Q: A tyrosine beside a proline, on a loop amid charged side chains, marks this site on a discoidin domain-containing protein from Actinomycetes. The binder is an 81-residue minibinder.

Target: MTGTVDRAGITASGRATARTAAPAPDGTQHLSHSATATASSVEGGLPRLAARMANDGDPGTRWASSHSDNQWLQLELAAPSTVESVELDWEQACAKSFAIDVSVDGTTWTRAATVDQGTCGTDLVRLPDTGPVRFVRMQGLTRATPYGYSLHELRVFGNPV

Starting binder: MLSPGWPFLYDPETGEPLVLDDSQSIAEKVALFHYSLARFREHLRWLREDGDEAEYRRARRRGRRVAREIGRQLRELRRAA

Predicted structure:
């Protein structure tokens, strides 16, 4: 099991051993399982690619977006929470660059991090202190392929308030 | 325009078979082609699992045609390089 992975910026470590989900960093909880996933789009409208495939805990499933740069996947957390970090397990149709946005109400968003060079594997993103939020969004900026974005998992680590 | 449920052998903006970008290296184009084949096989598997044999056969025929055309374009690009 890998230890706590910190990313305070735009570059993911990609060094975590990925056969299983990374454990929650010390002092945080894994908030994704109880969250509700929604997305800007689902490629082809296919149920097997739906947003919930990115927080179902199954690394063999994935969400996939329509094929354009301005696409997103978000989690509505079960309770207002502080969020310490986000981990993204990308599928081959990954983001070259993306942002993590957060919100208390799902309509007004704060950009918590921007990743200018995603790894197209596992991106581990540490967030600044944003205070309690209810929503965490991966906002695509630039795709790495002509396909959309596709995530096996979007994991959120933090503490309910 | 791509029909609903056909997610990976067509450019959704044009409805044409995936067009490989001139800015990509030959190696990148080959990798993208293999990825699109993997996506195509995945879709066929889902159709078979869902019992939609008529759509499975249609998708298989169409996808094989598109895959052959993309393969031909890659061979032409390698000869021109």

How do they meet?

A: The binder's first helix runs from the target's Pro146 and Tyr147, past Glu43 and Arg62, to Arg48, and a binder loop also touches the site. Nothing here comes from an assay: structures and effects on binding are all model predictions. Each trial makes one substitution in the parent, the best design so far.

Q: Is L32I bad news for predicted binding?

A: Yes, it is. The binder's helix residue Leu32 rests against the target's Pro146 and Tyr147, whereas isoleucine reaches only Pro146. Branching nearer the backbone probably suits this spot less well. Leu32 stays.

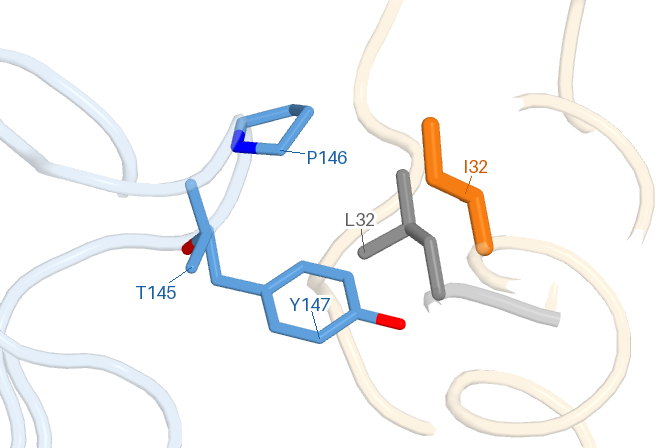
L32I near the target's Thr145, Pro146 and Tyr147, with the old side chain gray, the new one orange and target residues blue. The close-ups each come from a single predicted structure, whose polar contacts are dashed; a bond that most other predictions lack is treated as absent in the text.

Q: Does D50E make the binder bind better in the model?

A: No, much worse. Asp50, on the binder's helix, forms a salt bridge with the target's Arg48, and with glutamate no reliable pose emerges. The charge is unchanged, so the extra length may be the problem. Asp50 is kept.

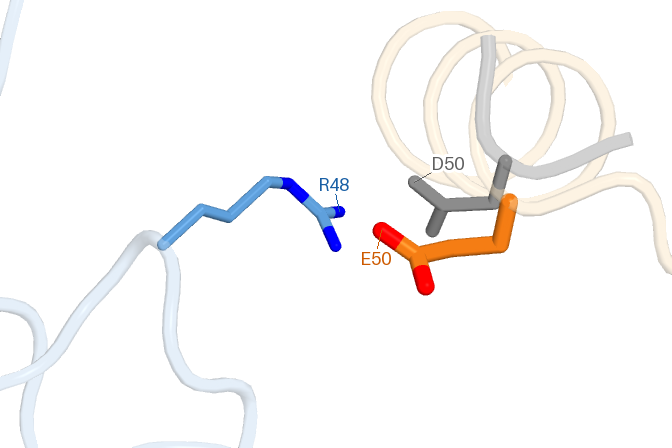
D50E with the target's Arg48.

Q: Would swapping the parent for the D50S variant improve predicted binding?

A: No, it is a large setback. Neutral serine makes no lasting target contact and the binder shifts. Its Glu49 also loses a salt bridge to Arg48, and its Trp46 leaves the target's Leu49, suggesting that Asp50 steadies its neighbors. The parent stands.

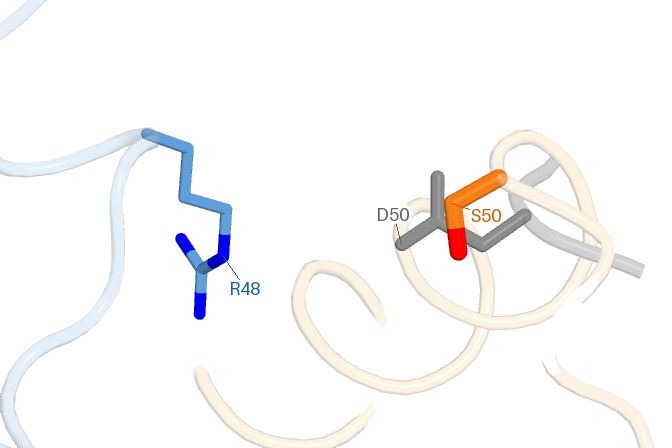
D50S beside the target's Arg48.

Q: Is E13R expected to hurt binding?

A: Yes, badly. Neither glutamate nor arginine at this binder loop position holds a target contact, yet the pose moves, and the binder's Arg39 trades the target's Glu43 for Glu91. The charge reversal may act indirectly, but the contacts do not show how. It is dropped.

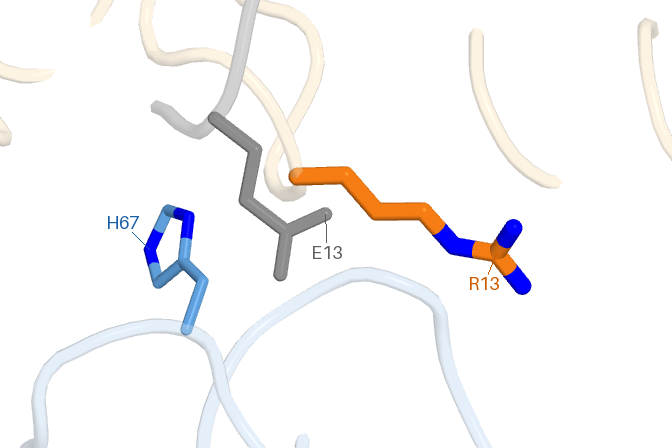
E13R with the target's His67.

Q: Does E13Y raise predicted binding?

A: Yes, binding goes up. Where glutamate had no steady partner, tyrosine lies against the target's Glu43 and Leu46, plausibly because its ring offers a broad surface for packing. The pose adjusts: the binder's Leu20 meets Pro146, while its Leu32 leaves Pro146 and Tyr147. This variant becomes the parent.

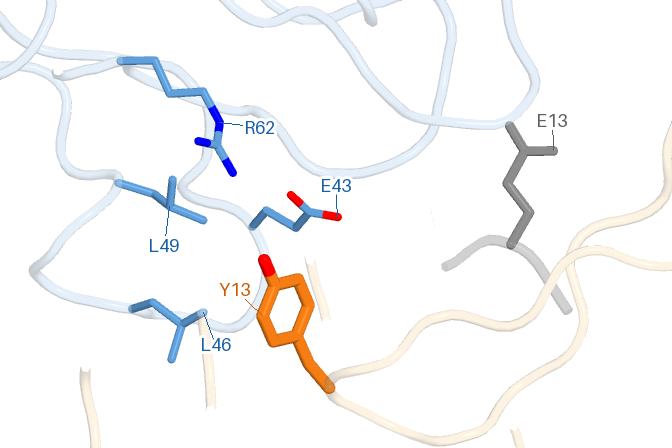
E13Y, with the old binder laid onto the new pose, near the target's Glu43, Leu46, Leu49 and Arg62.

Q: Would R39L be a computed improvement on this new parent?

A: No, a major setback. The binder's helix residue Arg39 pairs with the target's Glu43 and leans on Tyr147, despite the like charge of the target's Arg62 nearby. Leucine cannot form that salt bridge and touches His67 in a shifted pose. The binder also loses Leu20's contact with Pro146 and Ser36's hydrogen bond to Tyr147. Arg39 remains.

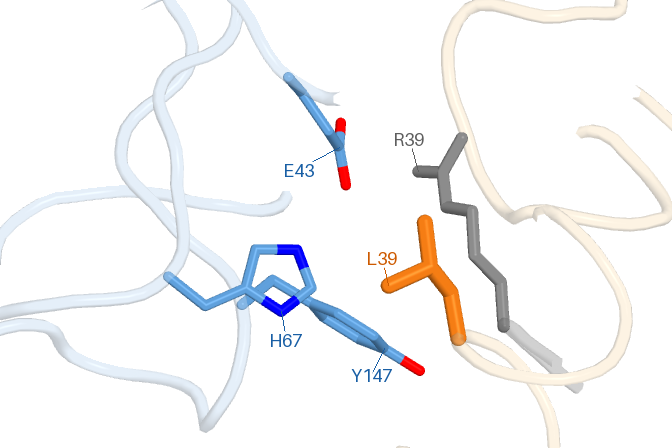
R39L, with the old binder laid onto the new pose, near the target's Glu43, His67 and Tyr147.

Q: Is W46V bad news in the predictions?

A: Yes, very bad. Trp46, on the binder's helix, covers the target's Arg48 and Leu49, while valine touches only Arg48. The salt bridges from the binder's Glu49 and Asp50 vanish too, so the large ring may hold Arg48 where those acids can reach it. Trp46 stays.

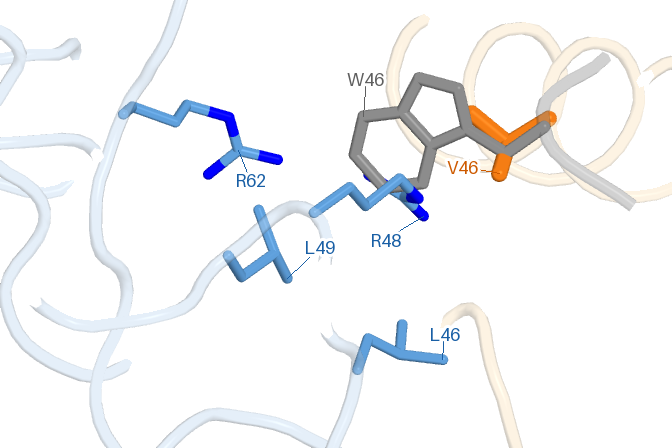
W46V among the target's Leu46, Arg48, Leu49 and Arg62.

Q: With Tyr13 in the binder, does D50E improve modelled binding?

A: No, it is far worse. Aspartate's bridge to the target's Arg48 again gives way to an uncertain pose, consistent with a need for the shorter acid. The parent is unchanged.

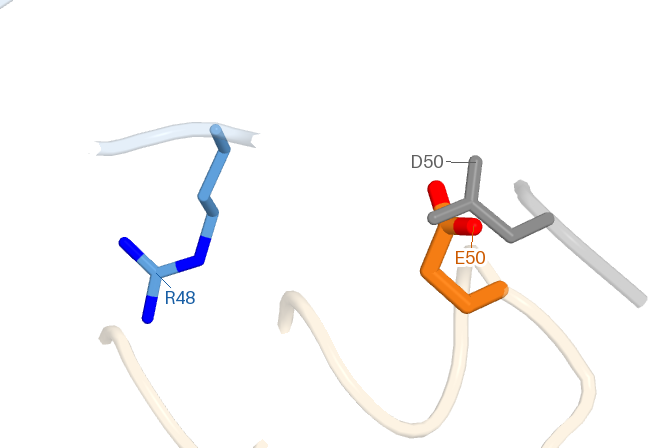
D50E in the Tyr13 binder, with the target's Arg48.

Q: Would trading the parent for S36K improve predicted binding?

A: No, it is a big step back. The binder's helix residue Ser36 hydrogen-bonds to the target's Tyr147, which lysine only grazes. The pose shifts, and although the binder's Leu32 regains Tyr147, its Leu9 loses Pro146 and Tyr147 and its Tyr13 loses Leu46. A long, charged chain probably fits poorly here, so Ser36 is retained.

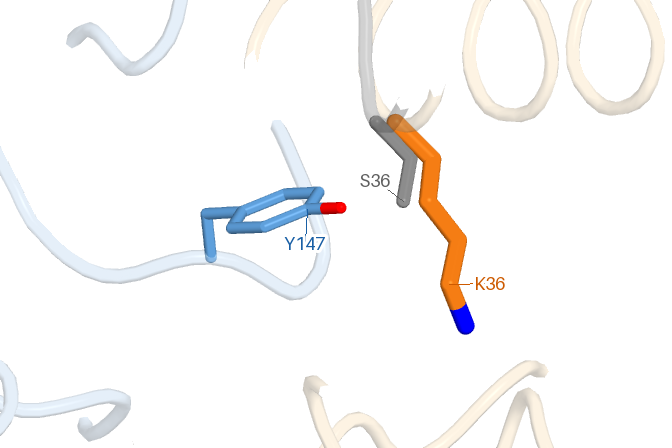
S36K beside the target's Tyr147.

Q: Is L18Y predicted to harm binding?

A: Yes, it is. Leu18, in the binder's loop, sits against the target's His67 and Tyr147. Tyrosine keeps His67 and adds a hydrogen bond to it, and the binder's Leu32 regains Pro146, but position 18 loses Tyr147. The gains apparently fail to repay the lost packing. Leu18 stays.

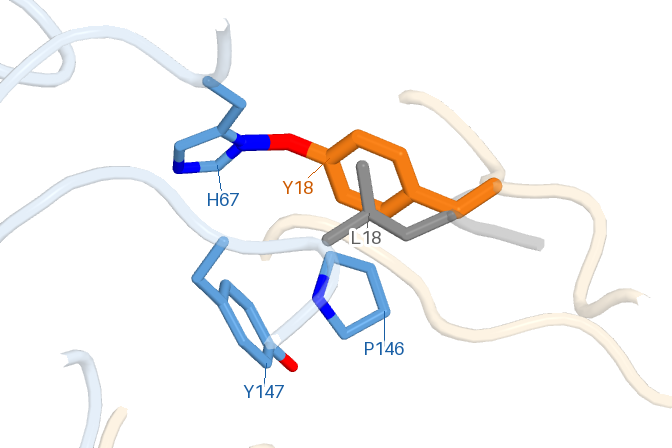
L18Y with the target's His67, Pro146 and Tyr147.

Q: Does Y35R give better computed binding?

A: No, far worse. Tyr35, on the binder's helix, hydrogen-bonds to the target's Glu91 and nestles against Glu91, Gln92 and Tyr147. Arginine could in principle pair with Glu91, but the model finds no dependable pose, suggesting that the ring's shape matters. Tyr35 is kept.

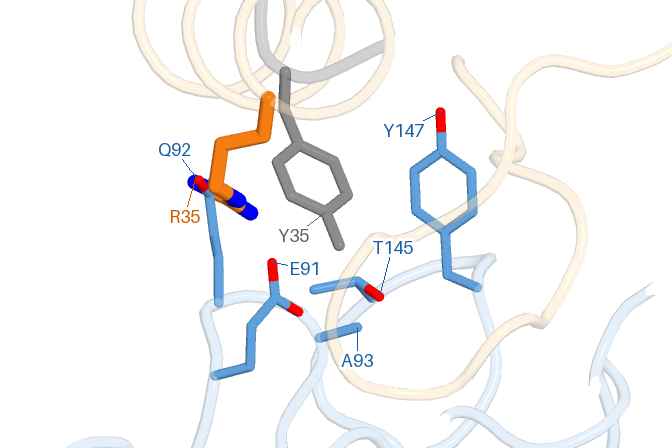
Y35R, laid onto the earlier design's pose, near the target's Glu91, Gln92, Ala93, Thr145 and Tyr147.

Q: Would D50S improve on the current parent's predicted binding?

A: No, it is a severe setback. Serine removes the charge that pairs with the target's Arg48, and this time the binder's placement itself is uncertain. Asp50 remains.

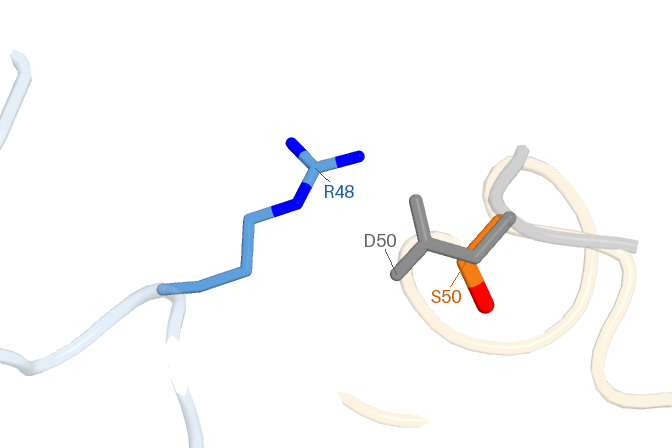
D50S, laid onto the earlier design's pose, with the target's Arg48.

Q: Is L9A bad news for modelled binding?

A: No, it is good news. At this binder loop position, alanine touches the target's Pro146 and Tyr147 just as leucine does. The gains come elsewhere: the binder's Leu20 reaches Thr145, its Leu32 Pro146, and its Trp46 Leu46. The smaller side chain may let the binder settle closer. The parent now carries Ala9 and Tyr13.

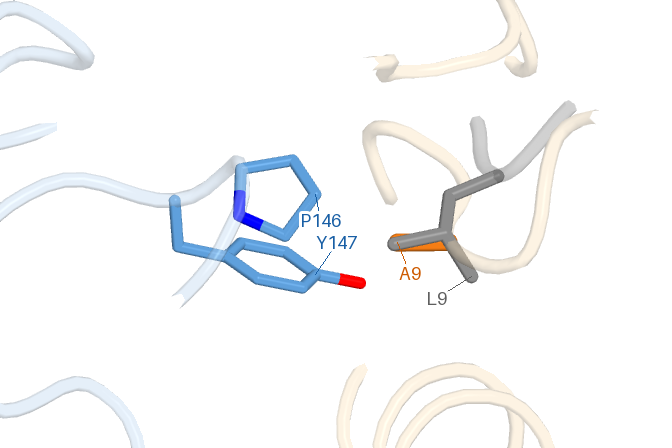
L9A beside the target's Pro146 and Tyr147.

Q: Does R39I strengthen predicted binding?

A: No, it weakens it sharply. Isoleucine gives up the salt bridge to the target's Glu43, and no trustworthy pose results. Removing a positive charge near the target's Arg62 seems not to compensate. Arg39 stays.

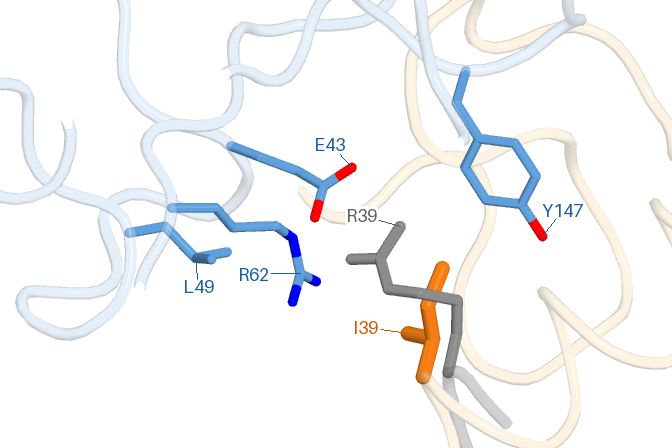
R39I, laid onto the earlier design's pose, near the target's Glu43, Leu49, Arg62 and Tyr147.

Q: Would replacing the parent with D50L be a predicted improvement?

A: No, a large setback. Leucine resembles aspartate in shape but lacks its charge, and finds no steady partner. The binder moves, its Glu49 losing Arg48 and its Trp46 losing Leu49, although its Arg39 gains Tyr147. With glutamate and serine, this suggests that position 50 needs both the charge and the short reach. The parent stands.

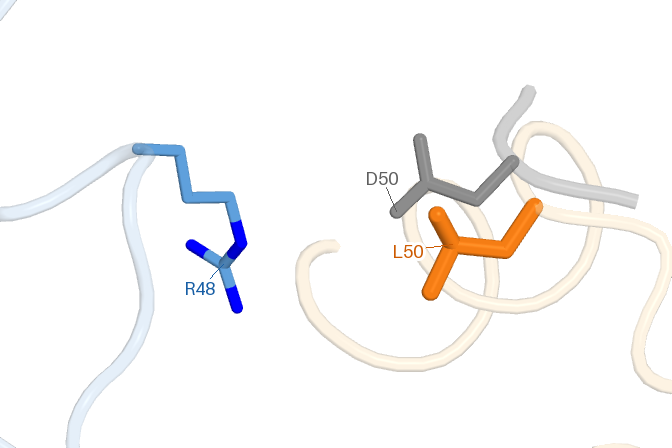
D50L with the target's Arg48.

Q: Is R39F expected to be bad for binding?

A: Yes, very. Phenylalanine cannot replace arginine's bridge to the target's Glu43, and the pose becomes unreliable. Aromatic and aliphatic replacements both fare poorly, which points to the charge pairing. Arg39 is retained.

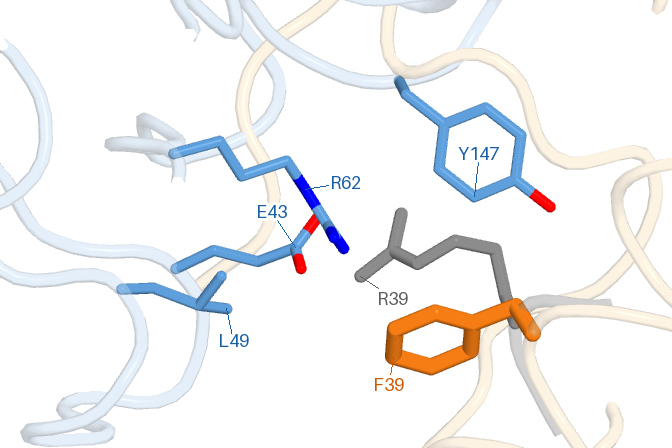
R39F, laid onto the earlier design's pose, near the target's Glu43, Leu49, Arg62 and Tyr147.

Q: Does V19N make the binder bind better in the model?

A: No, binding stays about the same. Valine and asparagine at this binder loop position both merely brush the target's Pro146, so polarity probably matters little here. The parent keeps Val19.

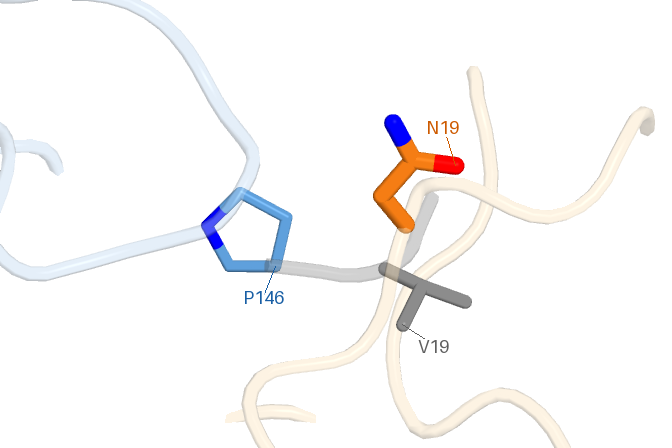
V19N near the target's Pro146.

Q: With Ala9 in the binder, would L18Y improve predicted binding?

A: No, it is a setback. Leu18 now touches the target's His67, Pro146 and Tyr147. Tyrosine keeps the latter two and trades packing on His67 for a hydrogen bond, while the binder's Leu20 loses Thr145. In both parents, that bond comes with lost packing, which may explain the preference for leucine. Leu18 stays.

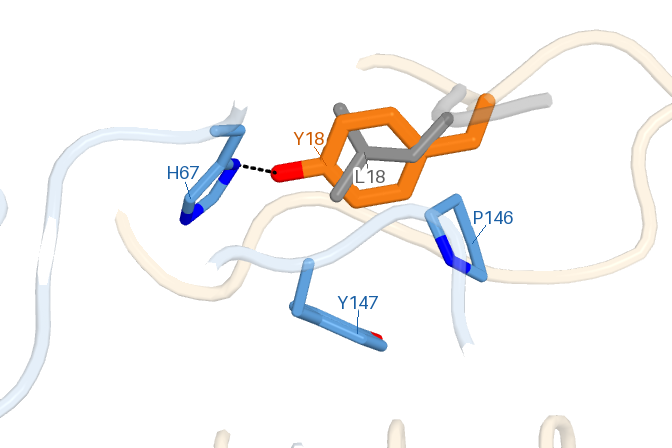
L18Y in the Ala9 binder, with the target's His67, Pro146 and Tyr147.

Q: Which design comes out best overall?

A: The one carrying E13Y and L9A. It is predicted to bind far better than the start, and its interface is modelled with confidence.

Final binder: MLSPGWPFAYDPYTGEPLVLDDSQSIAEKVALFHYSLARFREHLRWLREDGDEAEYRRARRRGRRVAREIGRQLRELRRAA

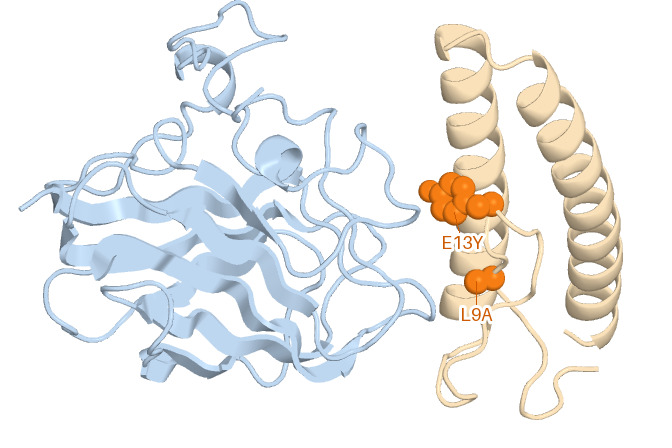
The whole final complex, with the target pale blue, the binder pale orange and the side chains that differ from the start as orange spheres.

Q: What does this target want from a binder?

A: Around the target's Pro146 and Tyr147, the predictions favor close, uncharged packing: a small residue at binder position 9, leucines at 18 and 32, and a serine at 36 that hydrogen-bonds to Tyr147. The binder's Tyr10, Leu20 and Gln24 also meet this target loop, though their roles are untested.

They favor aromatic rings at three binder positions: Tyr35 against Glu91 and Tyr147, Tyr13 against Glu43 and Leu46, and Trp46 across Leu46, Arg48 and Leu49. They also favor matched charges, above all the binder's Arg39 with Glu43 and its Asp50 with Arg48, alongside untested bridges from its Glu42 to Arg62 and its Glu49 to Arg48.

The predictions count against hydrophobic residues at binder position 39, a longer or neutral residue at 50, a much smaller one at 46, positive charges at 13, 35 or 36, isoleucine at 32, and giving up packing at 18 for a hydrogen bond.